Engineer: A tryptophan marks the site on this xylose isomerase, in a short loop flanked by helices. The binder is an antibody Fv, numbered sequentially along each chain.

Target sequence: MNLEYAVDRLYEVGWLPMVGMELETLPDGRRYPSVLAVQREFARAGLELAIKHNLMFNCYRATWGPAGEPLDERHAADERHGTVVGACEREAAVYALAQLHEAQLRAAHSERQLASATA

Starting design: VH: DVQLVESGGGLVQPGGSRKLSCAASGFTFSKSSMHWVRQAPEMGLEWVAYIGISENYKYYGDTVKGRFTISRDNPKNTLFLQMTSLRSEDTAMYYCARVNIDYYTGFRRMDYWGQGTSVTVSS VL: NIMLTQSPSSLAVSAGERVTMSCKSTQSLVNTLNGGNFLAWYQQKPGQSPKLLIYWASNRESGVPDRFTGSGSGTDFTLTINSVQPEDLAVYYCHQMLLYQTFGGGTKLEIK

Analyst: The structures and changes in binding are all predictions, not measurements. That tryptophan is target W15, and the antibody initially contacts its neighbors G14 and L16, along with both helices and a strand carrying R30 and R31.

Engineer: What happens with heavy-chain Y104->G and light-chain N31->S?

Analyst: The candidate ranks far lower than the parent, with no reliable pose. Y104 lies against target R31 and hydrogen-bonds to it through its own backbone, while N31 bonds to the target G14 backbone. Glycine removes the ring and serine has less reach, so either could be responsible.

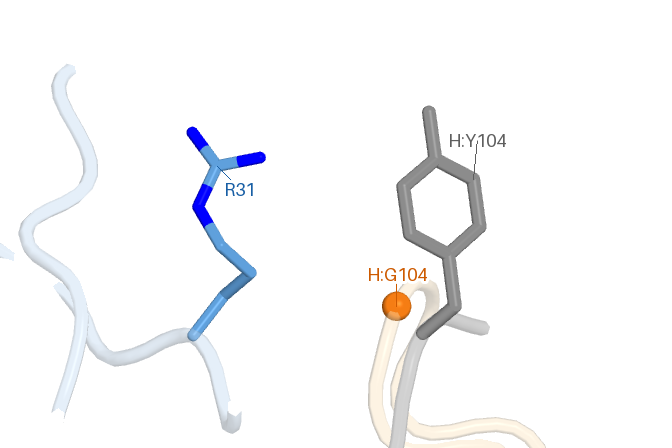
Heavy-chain Y104->G beside target R31, with the old side chain gray, the new orange and target residues blue. These views use one predicted model apiece and draw its polar contacts as dashes; the text goes by what most predictions agree on, which may be fewer bonds.

Engineer: And light-chain L98->F with Y100->S?

Analyst: Far lower, and the complex is uncertain. L98 only grazes target L105, whereas Y100 rests on target H109. Added bulk or the missing ring might explain it.

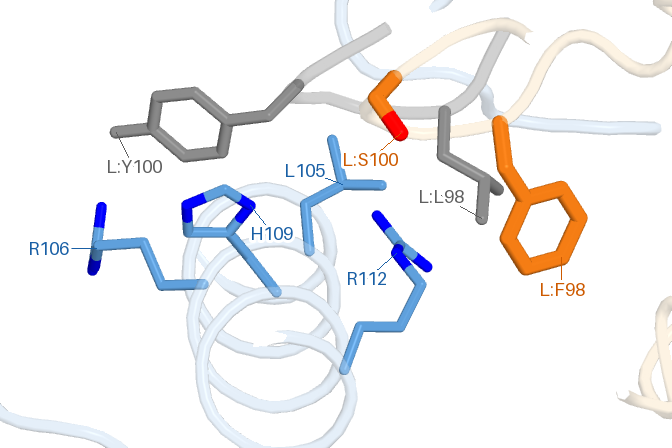
Light-chain L98->F and Y100->S near target L105, R106, H109 and R112.

Engineer: How about heavy-chain G52->S with light-chain L39->F?

Analyst: This pair ranks higher and becomes the parent. Serine brushes target R9 as well as the E12 that glycine grazes, and neither residue at 39 steadily touches the target. Elsewhere, light-chain T32 gains a hydrogen bond to target Q104, and light-chain I2 and F38 meet A108 and L105, while heavy-chain I53 leaves Y5. The benefit may be indirect, and neither replacement can claim it alone.

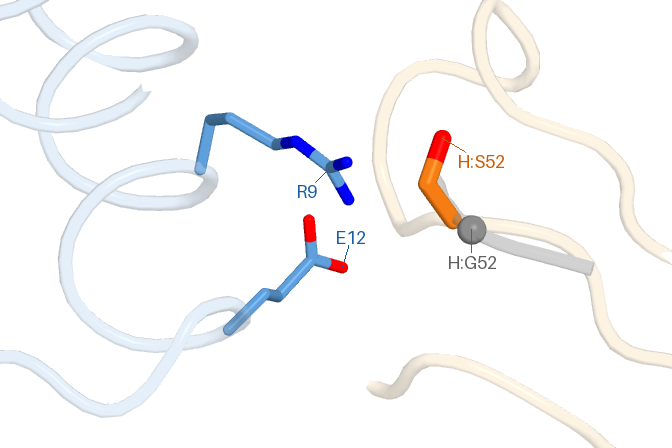
Heavy-chain G52->S near target R9 and E12.

Engineer: What of heavy-chain Y103->L with light-chain N34->D?

Analyst: They rank much lower, without a dependable pose. Y103 hydrogen-bonds to target D8 and lies against Y11 and R30. N34 bonds to the target G14 backbone and touches L16. Leucine has no hydroxyl and aspartate lacks the amide donor, so both could cost a bond.

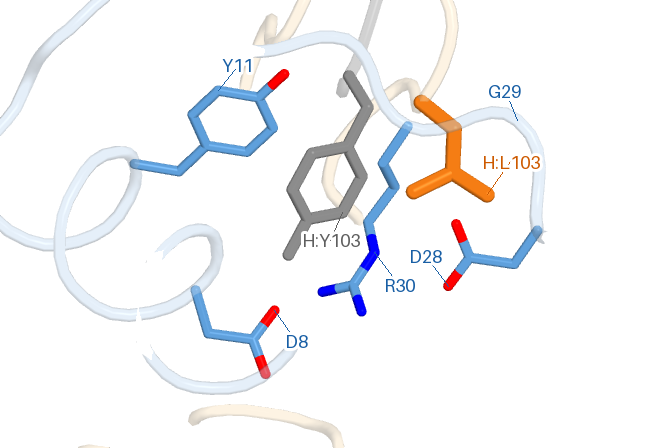
Heavy-chain Y103->L among target D8, Y11 and R30.

Engineer: Light-chain F38->L on its own?

Analyst: That one replacement ranks far lower and leaves the placement unresolved. F38 covers target G14 and L105. Leucine is also hydrophobic, so the ring's breadth and flatness probably matter against a glycine, which exposes its backbone.

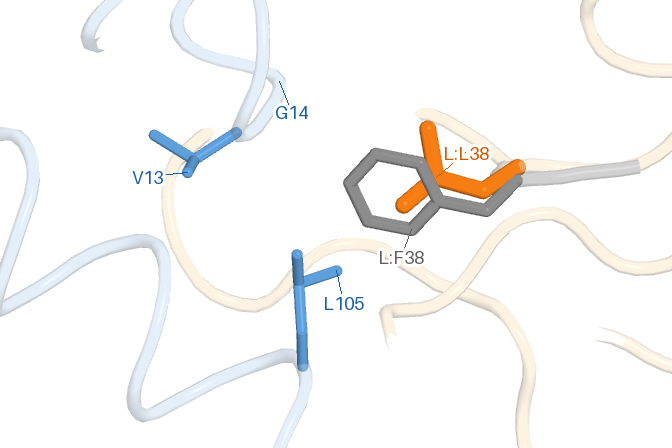
Light-chain F38->L, overlaid on the parent's pose, near target V13, G14 and L105.

Engineer: And light-chain Y100->K?

Analyst: It ranks lower. Tyrosine rests on target H109, but lysine finds no lasting partner. The antibody shifts, with heavy-chain S52 and S54 bonding to target D8 while heavy-chain I53 loses E12. A ring seems to support this pose better than a flexible, charged side chain.

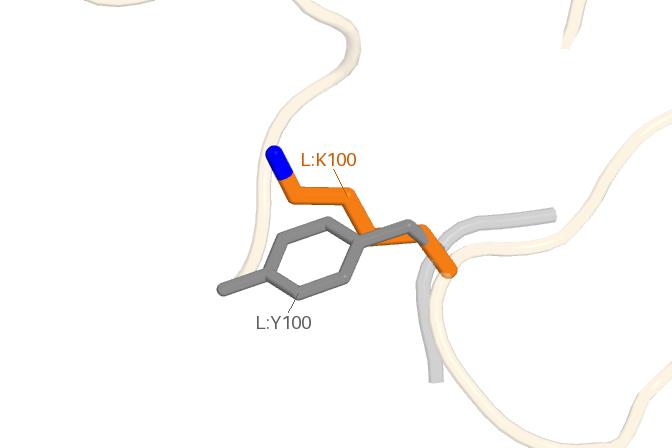
Light-chain Y100->K, with the parent overlaid on the new pose and no target residue near enough to draw.

Engineer: Suppose heavy-chain Y103->W accompanies light-chain Y100->K.

Analyst: The ranking falls far lower, and no convincing pose emerges. Since the lysine alone does less harm, tryptophan probably adds to it. Its larger ring cannot reproduce tyrosine's hydroxyl near target D8 and may fit poorly by Y11 and R30.

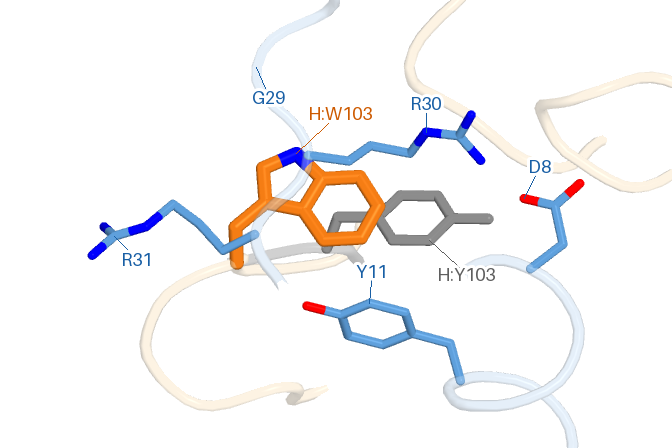
Heavy-chain Y103->W near target D8, Y11, R30 and R31.

Engineer: Where do heavy-chain K31->Y and light-chain L99->F land?

Analyst: Much lower, with the docking uncertain. K31 sits near the like charge of target R30, and L99 nestles against target L105 and R106. Tyrosine removes that charge, but any relief may be outweighed by either new ring fitting badly.

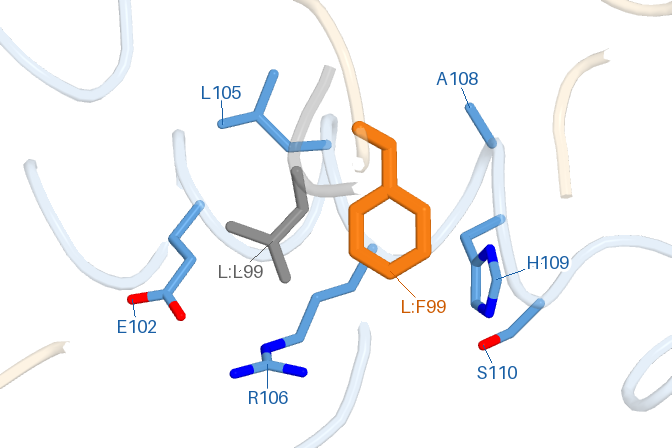
Light-chain L99->F, overlaid on the parent's pose, near target L105, R106 and H109.

Engineer: Heavy-chain Y57->V together with Y104->F?

Analyst: This candidate ranks far lower and has no trustworthy pose. The parent's tyrosines lie against target R9 and R31, respectively, and aromatic faces often suit arginine. Valine gives up a ring and phenylalanine only a hydroxyl, but their effects cannot be separated.

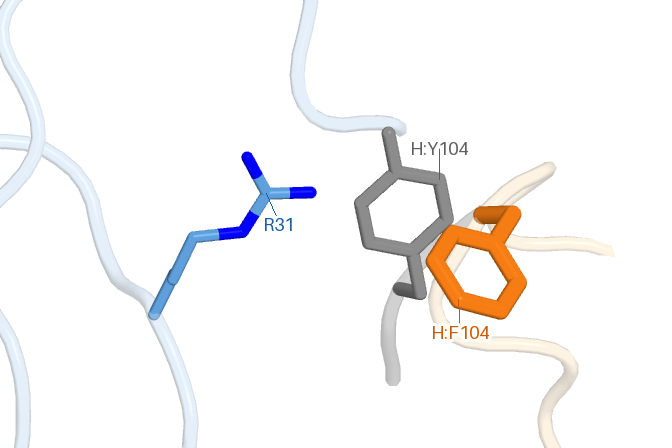
Heavy-chain Y104->F, overlaid on the parent's pose, beside target R31.

Engineer: What does heavy-chain Y57->L do?

Analyst: It ranks lower. Leucine touches target Y5, D8, R9 and E12, where tyrosine rests on R9 alone. However, the pose moves, and heavy-chain I53 loses its packing and backbone bond with E12. Touching more residues apparently does not make up for the ring and the parent's alignment.

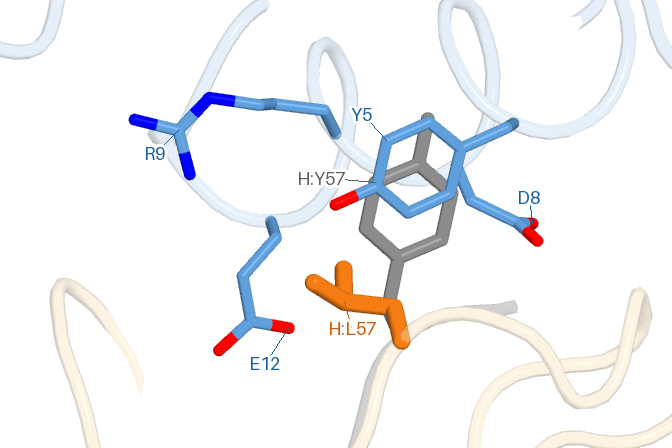
Heavy-chain Y57->L near target Y5, D8, R9 and E12, with the parent overlaid on the new pose.

Engineer: How do heavy-chain Y59->A and light-chain L33->A fare?

Analyst: They rank far lower, yielding no credible complex. Y59 hydrogen-bonds to target R9 and E102, while L33 fits against target L100, H101 and Q104. Alanine is probably too short for either job.

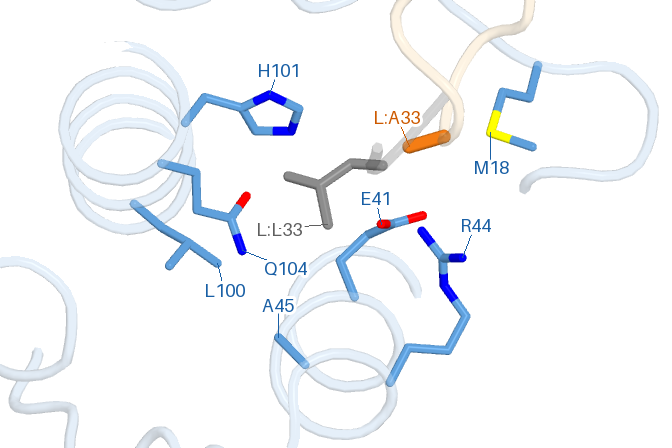
Light-chain L33->A near target L100, H101 and Q104.

Engineer: And heavy-chain Y103->D with light-chain L99->F?

Analyst: Much lower, with the pose in doubt. Aspartate puts a negative charge where tyrosine bonds to the acidic target D8, and phenylalanine may crowd target L105 and R106. Neither appears alone, so the cause stays open.

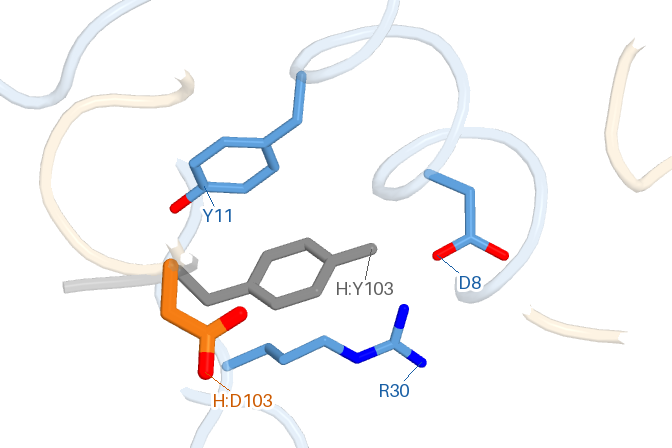
Heavy-chain Y103->D, overlaid on the parent's pose, near target D8, Y11 and R30.

Engineer: What about heavy-chain Y59->M and F107->L?

Analyst: The pair ranks far lower and cannot be placed reliably. Methionine cannot reproduce tyrosine's bonds to target R9 and E102, and leucine offers target L16 less surface than F107 does. Either loss could matter.

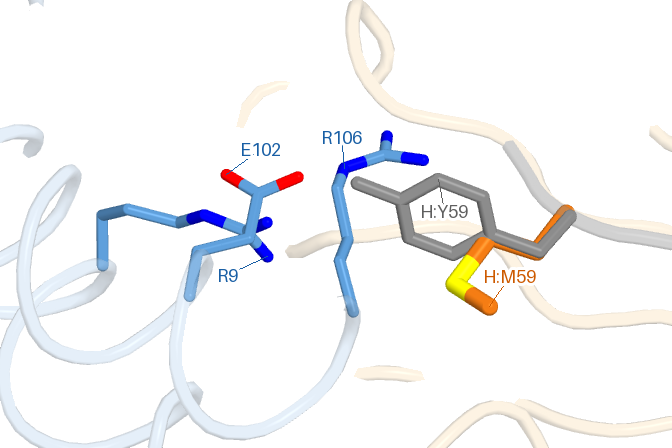
Heavy-chain Y59->M, overlaid on the parent's pose, near target R9, E102 and R106.

Engineer: Heavy-chain I53->Y with T105->W?

Analyst: These rank much lower, and the arrangement is unclear. I53 sits against target D8 and E12, its backbone bonding to E12, while T105 skims target L16 and P17. There may be too little room for one or both rings.

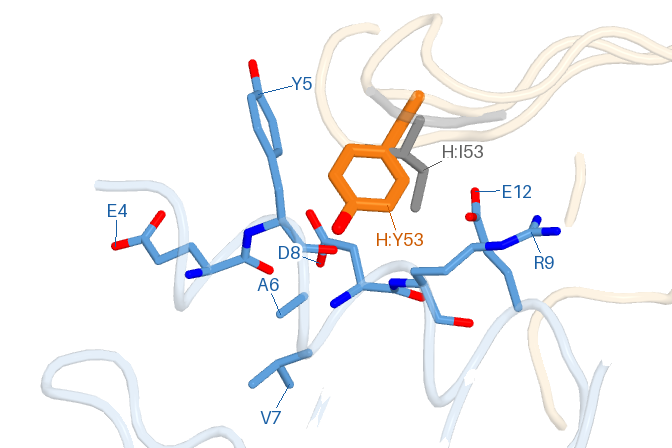
Heavy-chain I53->Y, overlaid on the parent's pose, near target Y5, D8, R9 and E12.

Engineer: How does heavy-chain K58->I compare?

Analyst: It ranks higher and carries forward into the parent. Neither side chain steadily touches the target. Light-chain I2 moves from target A108 to H109, light-chain Q27 meets E111, and the light-chain V30 backbone bonds to Q104, while light-chain L98 leaves L105. These distant changes do not clearly explain the gain.

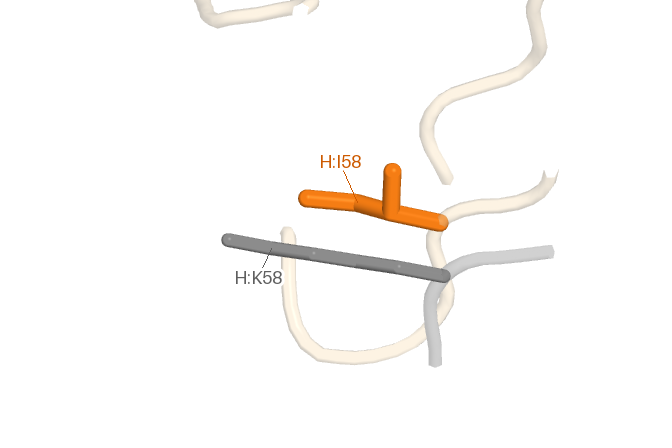
Heavy-chain K58->I, with no target residue near enough to draw.

Engineer: And heavy-chain N100->Y with R108->N?

Analyst: The candidate ranks higher, so both replacements stay. Position 100 has no steady target contact before or after. R108 touches target E12 and bonds to its backbone, whereas asparagine bonds to the backbones of both Y11 and E12. Heavy-chain Y103 gains bonds to target D8 and Y11, although light-chain N31 loses its bond to G14. A compact amide may suit this stretch of backbone, but the new tyrosine could also contribute.

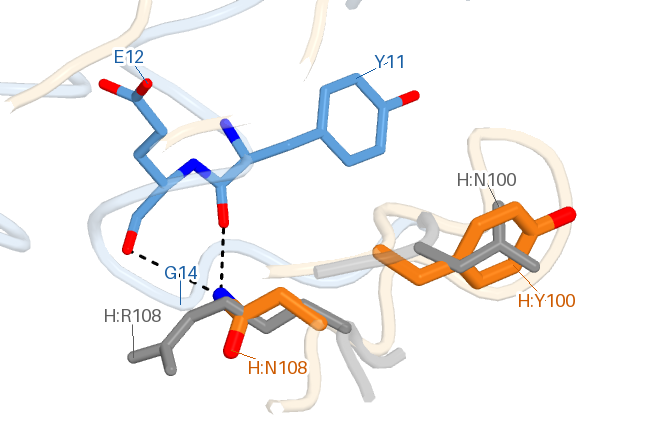
Heavy-chain N100->Y and R108->N near target Y11, E12 and G14.

Engineer: Which design comes out best overall?

Analyst: That last one, which ranks far higher than the start and has a confidently predicted interface. It carries heavy-chain G52->S, K58->I, N100->Y and R108->N, plus light-chain L39->F.

Final design: VH: DVQLVESGGGLVQPGGSRKLSCAASGFTFSKSSMHWVRQAPEMGLEWVAYISISENYIYYGDTVKGRFTISRDNPKNTLFLQMTSLRSEDTAMYYCARVYIDYYTGFNRMDYWGQGTSVTVSS VL: NIMLTQSPSSLAVSAGERVTMSCKSTQSLVNTLNGGNFFAWYQQKPGQSPKLLIYWASNRESGVPDRFTGSGSGTDFTLTINSVQPEDLAVYYCHQMLLYQTFGGGTKLEIK

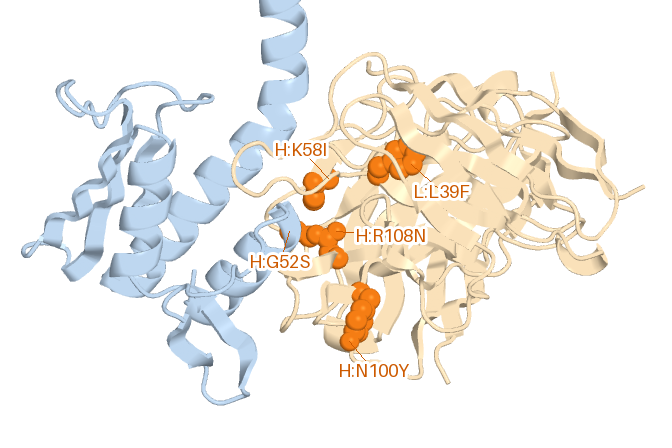
The whole final complex, with the target pale blue, the binder pale orange and side chains that differ from the start as orange spheres.

Engineer: So what does this target want from a binder?

Analyst: The predictions favor aromatic rings at light-chain 38, over target G14 and L105, and heavy-chain 57, against target R9. Single replacements support both, as they do light-chain Y100, though its H109 contact is absent from the final interface.

Paired replacements suggest, less firmly, keeping heavy-chain Y59 and Y103 for hydrogen bonds to target R9, E102 and D8, and heavy-chain Y104 and F107 against R31 and L16. Aliphatic side chains appear to suit heavy-chain 53 and light-chain 33 and 99, along the helices. The amides of heavy-chain N108 and light-chain N34 meet the target backbone at Y11, E12 and G14.

The predictions discourage trading the interface rings for smaller or charged side chains, or enlarging residues that already fit closely. The favored replacements mostly lie at positions with little or no direct contact, leaving those rings in place.